Designing a minibinder for a glutamine–fructose-6-phosphate aminotransferase

The target is the SIS domain of glutamine–fructose-6-phosphate aminotransferase (isomerizing) from Gluconobacter oxydans.

Target sequence: MPFDPAQVPRITITACGSAYYAGMVGRYWLESLARIPVEIDVASEMRYREPPQPDKGVALLISQSGETADTLGVLRSLKKAGQSIVSVLNVEHSTMGRESDLVLGMDAGPEISVASTKAFTAQLSVLAALAIDFARARGT

Starting binder: DEEIEIILEILELLIEIAENADDGDGGEENEKRVEKLIKLLGSVNPEDTYILVALVKSDADGDSREEILETARREIEQYL

Co-folded model of the target and the binder:
């Protein structure tokens, strides 16, 4: 990882549509398993609200296409704010993929082939693995 | 077992959320489903919930909702 999970003070999650619902579950796992503070908001609101960010924070962005305009806008804003950018993407070769510090794709775990209409369940699988990795690094 | 049934209910909610996310009326209805989902997640051991990756395996095989739930039940019973 491009950061030390034990040193991350907060994760900020953002997404649109069904990816936002995957993010809400991911927040639960990160809070319960890794005991890390998590903020979540829809990308369309977070993009313009521009919430304050801590030093060494991590931005976790979830998108099927990697081309969602509001989510990409938040990516760029949080990158300017010094956050490490982690994107969970179904389409890894995308604008968000090229601009992220870490891309977690559908091939991050066991070999899994996913149809586009079932992107939500693949996002959940990646988020669960991420939460476990954070928990292990933090000793929880 | 009671925990297995709760985990299976969680899987069913996740499938319903995914099915409704692209069908239009997913805003308030799905928000209620997610609220219920979070309550159910709080009633099981968090380490057991990562077994939900069985959903992804069955989904990749093109399985129906019923087949996904049956696969998950089998895997959870082996674990528990």
């Amino acid at each position: 990882m491009p950061f030390d999970p034990a040193q991350v003070p907060r994760i900020t999650i953002t997404a649109c549509g069904s990816a936002y619902y995957a993010g809400m579950v991911g927040r639960y796992w990160l809070e319960s398993l890794a005991r890390i503070p998590v903020e979540i908001d829809v990308a369309s609101e977070m993009r313009y609200r521009e919430p304050p960010q801590p030093d060494k924070g991590v931005a976790l962005l979830i998108s099927q296409s990697g081309e969602t305009a509001d989510t990409l806008g938040v990516l760029r804003s949080l990158k300017k704010a010094g956050q490490s950018i982690v994107s969970v993407l179904n389409v890894e070769h995308s604008t968000m993929g090229r601009e992220s510090d870490l891309v977690l794709g559908m091939d991050a775990g066991p070999e899994i082939s996913v149809a586009s209409t079932k992107a939500f369940t693949a996002q959940l699988s990646v988020l669960a693995a991420l939460a476990i990795d954070f928990a292990r690094a933090r000793g929880t | 077992d009671e925990e297995i049934e709760i985990i299976l209910e969680i899987l069913e909610l996740l499938i319903e959320i995914a099915e409704n996310a692209d069908d239009g009326d997913g805003g308030e209805e799905n928000e209620k489903r997610v609220e219920k989902l979070i309550k159910l997640l709080g009633s099981v051991n968090p380490e057991d919930t990562y077994i939900l990756v069985a959903l992804v395996k069955s989904d990749a095989d093109g399985d129906s909702r019923e087949e996904i739930l049956e696969t998950a039940r089998r895997e959870i019973e082996q674990y528990l």

All structures and changes in binding described here are computer predictions, not laboratory measurements.

1. The starting binder, our first baseline, has no reliable placement on the target. What does p.Ile17Arg/p.Leu37Phe/p.Ile38Asn do to its first two helices? The mutant ranks lower and is discarded. It too lacks a dependable pose, so contacts cannot explain the drop.

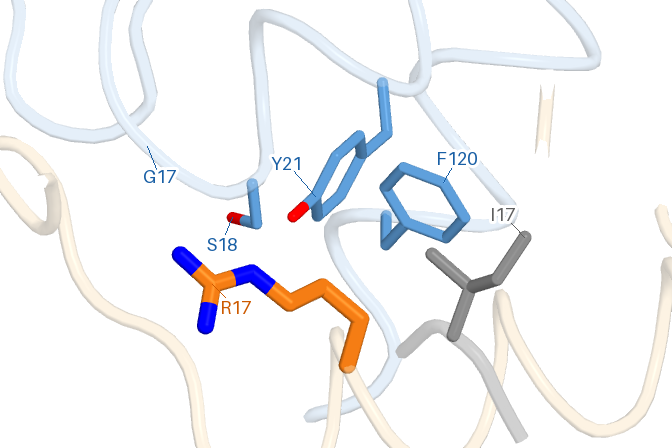
The p.Ile17Arg swap near target Gly17, Ser18, Tyr21 and Phe120, with the old side chain gray, the new one orange and target residues blue. The close-ups each come from a single predicted structure, whose polar contacts are dashed; the text goes by what most predictions agree on, which may be fewer bonds.

2. How does p.Asn30Tyr/p.Glu47Ile/p.Tyr50Trp fare, with larger or greasier side chains at helix 2 and 3 positions that have no established partners? It is predicted to be deleterious, and the baseline stays. The binder's placement remains uncertain, leaving no structural explanation.

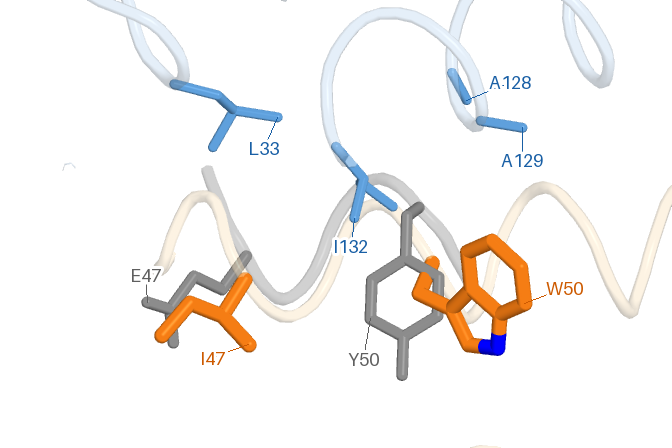
The p.Tyr50Trp and p.Glu47Ile swaps near target Leu33, Ala128, Ala129 and Ile132.

3. Neither binder Val34, in helix 2, nor Ser64, in a loop, has a known partner yet. What comes of p.Val34Ala/p.Ser64Asp? The pair is predicted to be neutral and is not kept. With both designs lacking a credible pose, this says little about either position's role in an interface.

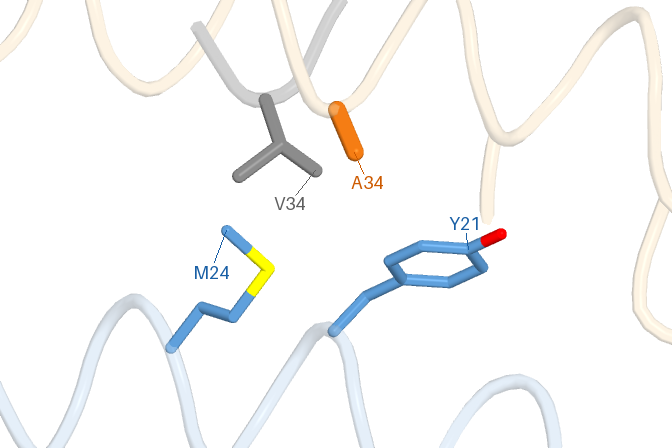
The p.Val34Ala swap near target Tyr21 and Met24.

4. What about p.Pro46Ile/p.Val53Leu, at two helix 3 positions that also lack defined contacts? Predicted affinity rises, and this mutant becomes the baseline. A clear pose emerges: Ile46 rests against target Trp29, Leu33, Ala128 and Ile132, while Leu53 meets target Thr121 and Leu124. Both side chains probably suit this largely nonpolar surface, though their contributions cannot be separated.

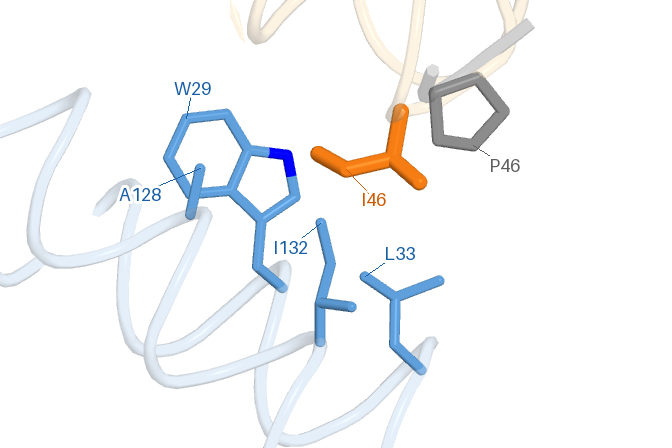
The p.Pro46Ile swap with target Trp29, Leu33, Ala128 and Ile132, the old binder laid onto the new pose.

5. Binder Ile17 lies against target Tyr21 and Phe120, Leu37 grazes target Val25, and Ile38 contacts target Tyr28. What follows from p.Ile17Trp/p.Leu37Val/p.Ile38Thr? Computed binding goes down, so the swaps are dropped. The pose becomes uncertain again. Tryptophan may crowd the aromatic rings, or the smaller residues at 37 and 38 may supply too little nonpolar surface.

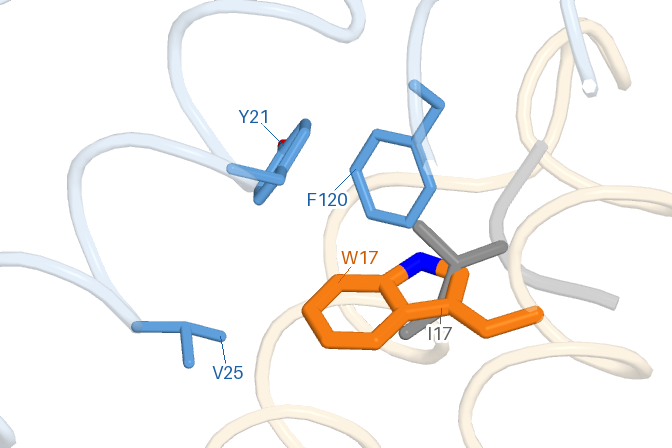
The p.Ile17Trp swap near target Tyr21, Val25 and Phe120.

6. Binder Ile46 sits in the patch around target Trp29. Lys57 hydrogen-bonds to the backbone of target Met106 and Asp107 and lies against Asp107 and Ala122, while binder Ala72 has no lasting contact. How does p.Ile46Pro/p.Lys57Leu/p.Ala72Val compare? It is predicted to bind more weakly and is rejected. No trustworthy pose survives. Proline undoes a swap from mutant 4, and leucine cannot replace lysine's side-chain hydrogen bonds, so either could be responsible.

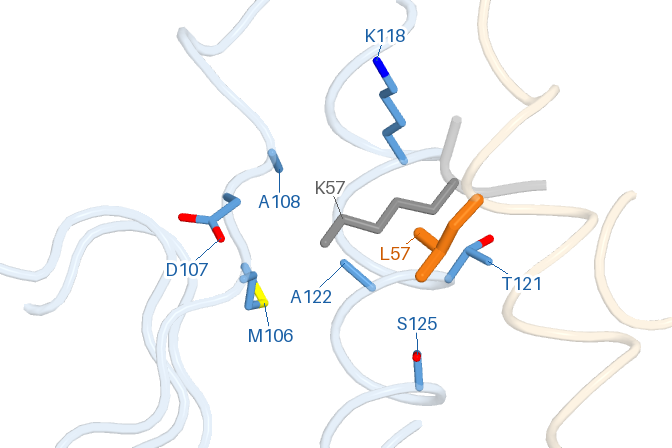
The p.Lys57Leu swap near target Met106, Asp107, Lys118 and Ala122.

7. Consider p.Leu14Ile/p.Gly27Arg/p.Tyr50Gln. In the baseline, Leu14 contacts target Phe120, Gly27 brushes target Tyr21, and Tyr50 leans on target Ser125. Which way does the prediction move? The mutant ranks higher and takes over as baseline. Ile14 reaches target Leu124 as well as Phe120. Arg27 only skims target Tyr20, Tyr21 and Val42, and Gln50 skims target Ala128, Ala129 and Ile132. Broader nonpolar packing at 14 is a plausible contributor, but it is not tested alone.

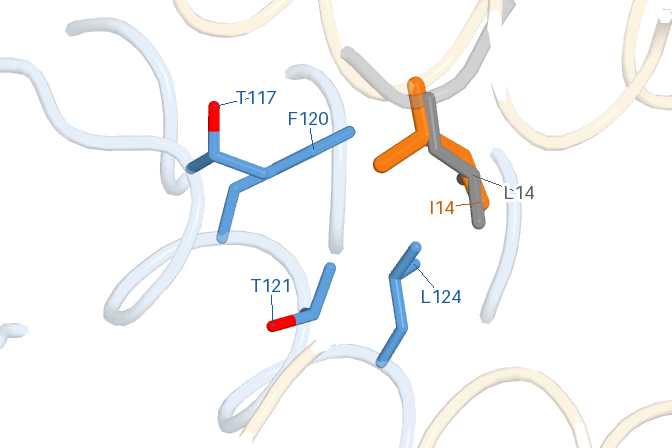
The p.Leu14Ile swap with target Thr117, Phe120, Thr121 and Leu124.

8. At the end of helix 1, binder Ala21 contacts target Ser18, and the loop residue Asp22 grazes target Ala115. Binder Leu41 and Thr49 both touch target Trp29. What is the effect of p.Ala21Gly/p.Asp22Asn/p.Leu41Ile/p.Thr49Ile? The set is predicted to be beneficial and is carried forward. Gly21, through its backbone, and Asn22 now hydrogen-bond to the backbone of target Ser18. Ile41 spans target Tyr28 and Trp29, and Ile49 keeps the Trp29 contact with a fully nonpolar side chain. Binder Arg27 gains a salt bridge to target Glu45, although Ile46 leaves target Leu33. Polar anchoring and better cover of the rings may both help.

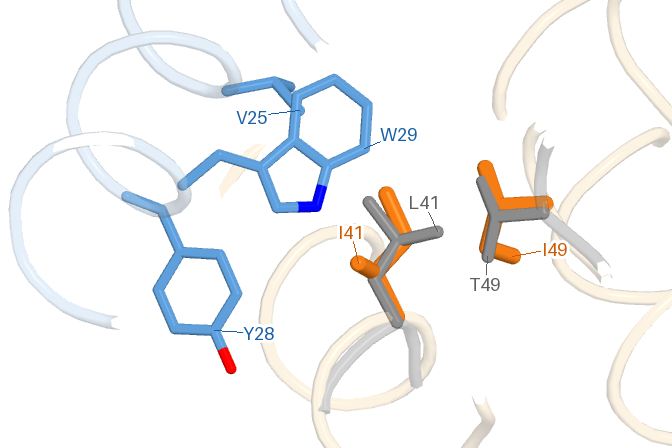
The p.Leu41Ile and p.Thr49Ile swaps with target Val25, Tyr28 and Trp29.

9. Binder Gly42 hardly reaches target Tyr28, and Ile76, in helix 4, has no persistent target contact. How does p.Gly42Ser/p.Ile76Leu rank? Computed binding goes up, giving a new baseline. Ser42 settles against target Tyr28, suggesting room for a small side chain, while Leu76 stays out of the interface. Elsewhere, binder Asp59 gains a backbone hydrogen bond to target Lys118, and Lys57 parts from target Ala122.

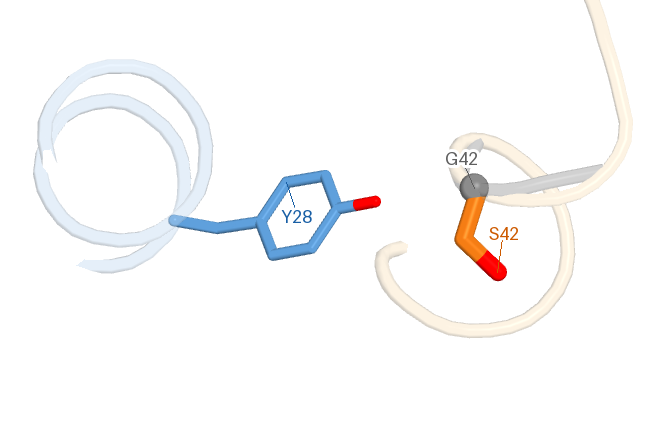
The p.Gly42Ser swap with target Tyr28.

10. In helix 2, Val34 sits on target Tyr21 and Met24, and Ile41 on target Tyr28 and Trp29. What happens with p.Val34Ala/p.Ile41Thr? Predicted affinity falls sharply, and the baseline stands. Ala34 retains only Met24, Thr41 scarcely touches its rings, and binder Asn22 and Arg27 lose their hydrogen bonds to target Ser18 and Tyr20. Both swaps remove nonpolar surface, which likely loosens the helix's fit. The neutral result for Ala34 in mutant 3 came before there was a defined interface to disturb.

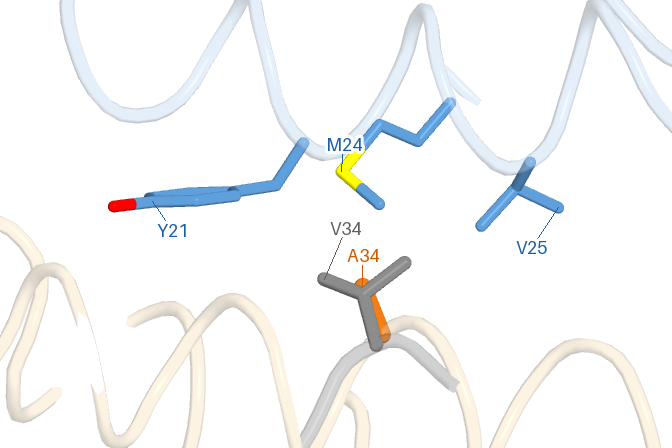
The p.Val34Ala swap with target Tyr21, Met24 and Val25.

11. Binder Ile14 contacts target Phe120 and Leu124, and Ile49 contacts target Trp29. What does the chemically conservative p.Ile14Val/p.Ile49Leu do? It is predicted to be strongly deleterious and is set aside. Val14 keeps both partners, but Leu49 only brushes Trp29, and hydrogen bonds to target Ser18 and Tyr20 disappear. Threonine and isoleucine, which both branch close to the backbone, each pack on Trp29 from position 49, so shape may matter there. The shorter Val14 could also contribute.

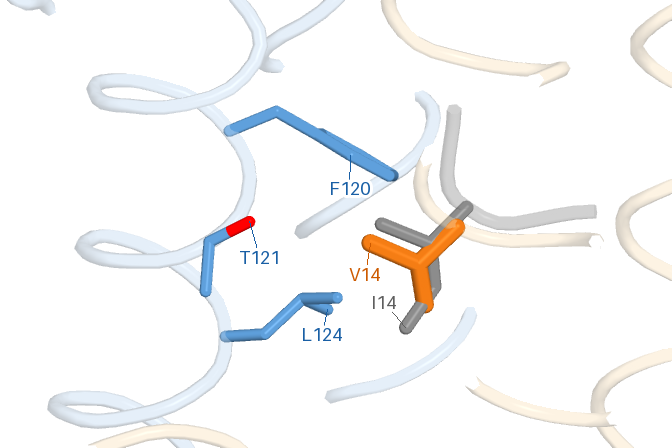
The p.Ile14Val swap with target Phe120, Thr121 and Leu124.

12. With binder Ile17 on target Tyr21 and Phe120, and Ser42 on target Tyr28, how does p.Ile17Val/p.Ser42Leu perform? This mutant is predicted to bind much more weakly and is not retained. Both positions keep their partners, so their own contacts do not explain the loss. However, binder Gly21, Asn22 and Arg27 lose their hydrogen bonds to target Ser18 and Tyr20. Less bulk at 17 or more at 42 may shift the whole binder.

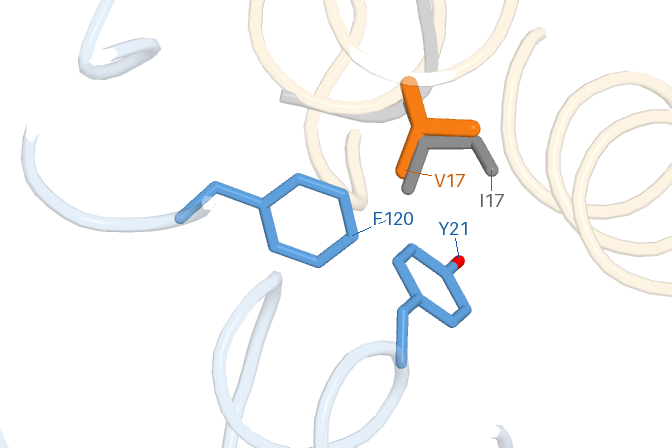
The p.Ile17Val swap with target Tyr21 and Phe120.

13. Binder Asn22 hydrogen-bonds to the backbone of target Ser18, and Ile46 touches target Trp29, Ala128 and Ile132. Where does p.Asn22Gln/p.Ile46Phe land? It ranks lower, leaving the baseline unchanged. Phe46 adds target Leu33, but Gln22 merely grazes target Ser18 and Val114. Binder Ile41 leaves target Tyr28, and Asp59 and Asp61 lose polar links to target Lys118. Glutamine may be too long for the hydrogen bond, or the new ring may displace the binder.

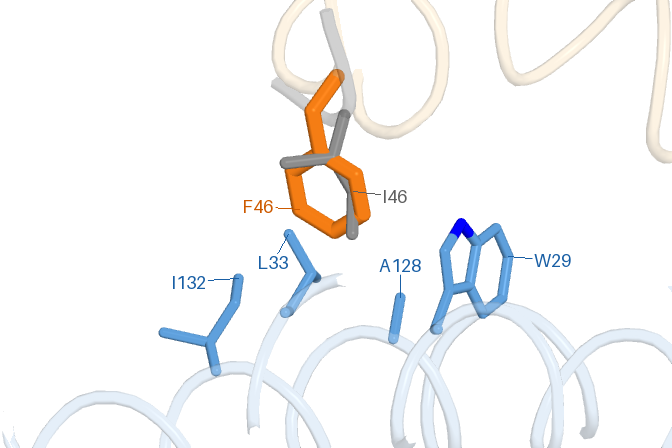
The p.Ile46Phe swap with target Trp29, Leu33, Ala128 and Ile132.

14. What results from p.Ile38Met/p.Ile41Asp, given that Ile38 lies on target Val25 and Tyr28, and Ile41 on target Tyr28 and Trp29? Computed binding goes down steeply, and both isoleucines stay. Met38 gives up Val25 but makes a backbone hydrogen bond to Tyr28, and Asp41 hydrogen-bonds to Trp29. The binder's bonds to target Ser18 are lost. The new bonds probably cannot repay the cost of stripping water from a charged group beside aromatic rings. As in mutant 10, a polar residue at 41 accompanies a large drop.

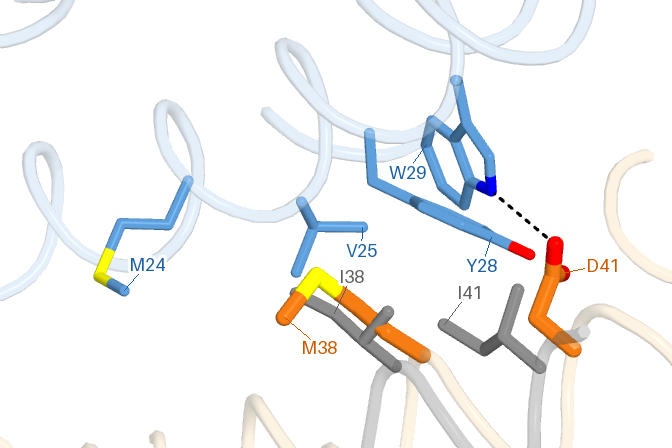
The p.Ile38Met and p.Ile41Asp swaps with target Met24, Val25, Tyr28 and Trp29.

15. Binder Arg27 hydrogen-bonds to target Tyr20, lies on Val42 and forms a salt bridge with Glu45. Binder Glu19 grazes target Ser116, and Asn30 contacts target Tyr21. What does p.Glu19Asp/p.Arg27Gln/p.Asn30Met bring? Predicted affinity falls, and the swaps are abandoned. Asp19 remains peripheral and Met30 still meets Tyr21, but Gln27 only skims target Tyr20, Tyr21 and Val42. Losing arginine's charge and reach is the likeliest cause.

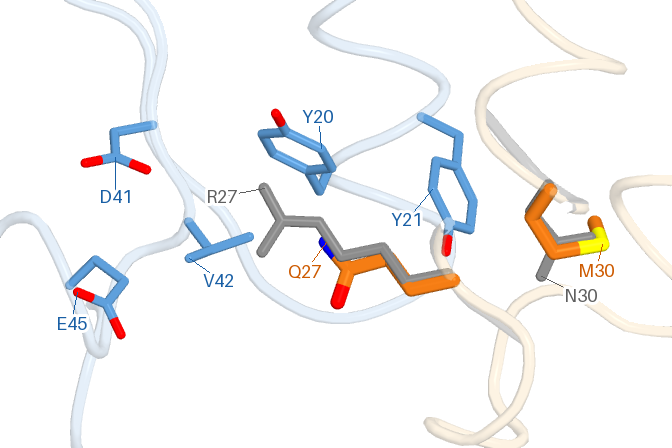
The p.Arg27Gln and p.Asn30Met swaps with target Tyr20, Tyr21, Val42 and Glu45.

16. Binder Leu53 nestles against target Thr121, Leu124 and Ser125, while Val34 contacts target Tyr21 and Met24. How does p.Val34Ala/p.Leu53Tyr turn out? It ranks far lower and is discarded. Ala34 keeps both partners this time, whereas Tyr53 leaves Leu124 and Ser125 and lies against target Lys118 and Thr121. Hydrogen bonds from binder Gly21 and Arg27 also vanish. Tyrosine seems too large for leucine's site, though Ala34, shared with mutant 10, may also cost something.

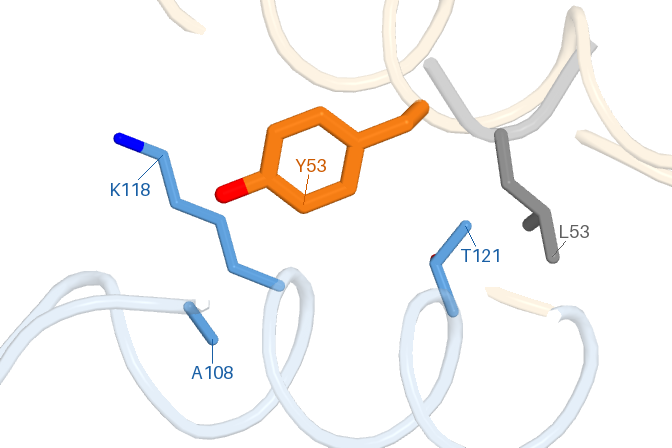
The p.Leu53Tyr swap with target Ala108, Lys118 and Thr121, the old binder laid onto the new pose.

17. Binder Asn22 engages the backbone of target Ser18, and Arg27 engages target Tyr20, Val42 and Glu45. What is expected of p.Asn22Thr/p.Arg27Thr? The pair is predicted to be deleterious, so the baseline holds. Thr22 has no consistent target contact, and Thr27 just brushes target Tyr21. Together with mutants 13 and 15, this suggests that being polar is not enough: these sites seem to need the right length and, at 27, a positive charge.

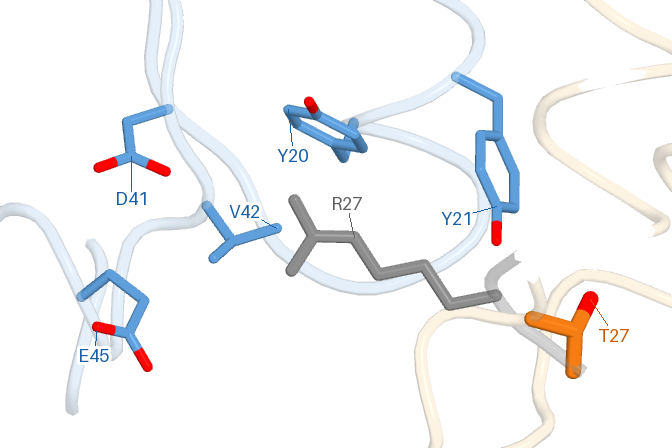
The p.Arg27Thr swap with target Tyr20, Tyr21, Val42 and Glu45.

18. Binder Ile15 lightly touches target Thr117, and Val56 rests on target Thr121. What does p.Ile15Leu/p.Val56Ala change? The mutant is predicted to bind more weakly and is not adopted. Leu15 remains marginal, Ala56 nearly loses Thr121, and the Gly21 and Arg27 hydrogen bonds to target Ser18 and Tyr20 are gone. Alanine probably leaves a gap beneath helix 3.

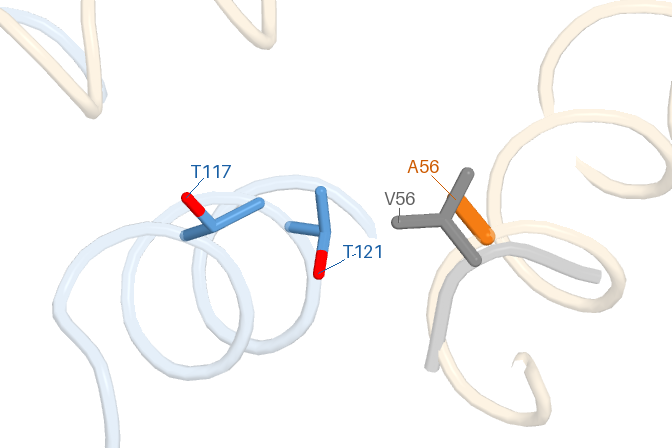
The p.Val56Ala swap with target Thr117 and Thr121.

19. The baseline's Ile15 still only grazes target Thr117, while Ile51 and Ala72, in helices 3 and 4, make no sustained target contact. How does p.Ile15Leu/p.Ile51Leu/p.Ala72Ile compare? Predicted affinity rises, and all three swaps are kept. Leu15 now packs against Thr117, and binder Lys57 gains a salt bridge to target Asp107 while losing its bond to the Met106 backbone. Leu51 and Ile72 stay off the interface, so any effect of theirs is presumably through the binder's fold. Leu15 appears here too, which points toward Ala56 as the problem in mutant 18.

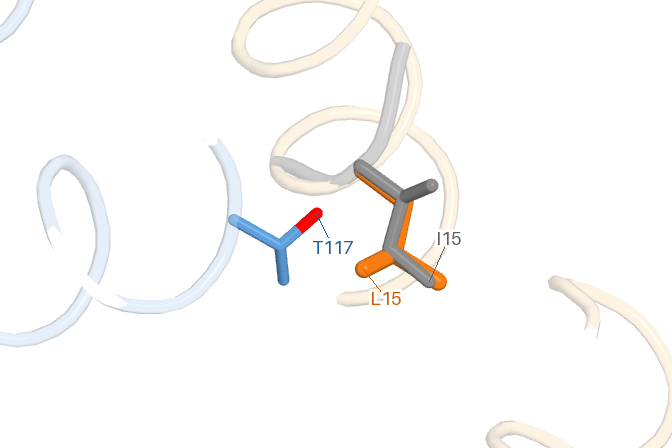
The p.Ile15Leu swap with target Thr117.

Mutant 19 is the best design overall. It combines the swaps of mutants 4, 7, 8, 9 and 19, ranks far higher than the start and has a confidently predicted interface.

Final binder: DEEIEIILEILELILEIAENGNDGDGREENEKRVEKLIKLISSVNIEDIQLLLALVKSDADGDSREEILETIRRELEQYL

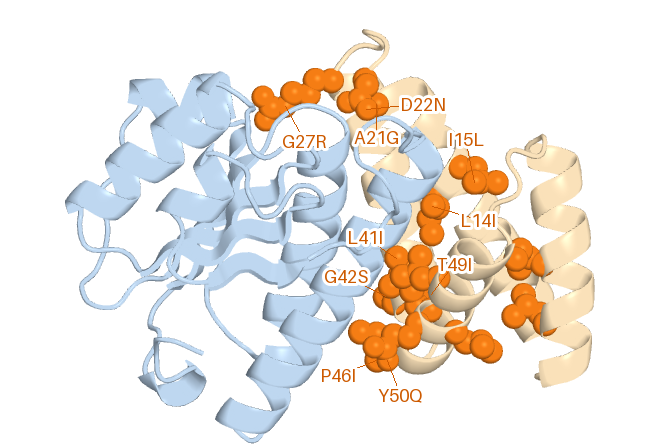
The final complex, with the target pale blue, the binder pale orange and side chains that differ from the start as orange spheres.

The predictions favor medium-sized aliphatic side chains against this target's aromatic, largely nonpolar helical face. In binder helix 1, Ile14, Ile17 and Ala18 gather around target Phe120, with Leu15 on target Thr117. In helix 2, Val34 covers target Tyr21 and Met24, while Ile38, Ile41 and the small Ser42 meet target Tyr28. Binder Ile41, Ile46 and Ile49 surround target Trp29, and Leu53 and Val56 lie on target Thr121.

They also favor well-placed polar anchors: Asn22 for the backbone of target Ser18, Arg27 for target Glu45, and Lys57 for target Asp107.

They disfavor polar residues at binder position 41, aromatic bulk at 17, 46 or 53, proline at 46, leucine at 42 or 49, trimming at 14, 17, 34 or 56, and replacement of the anchors. Since every mutant combines swaps, these preferences for individual positions remain inferences.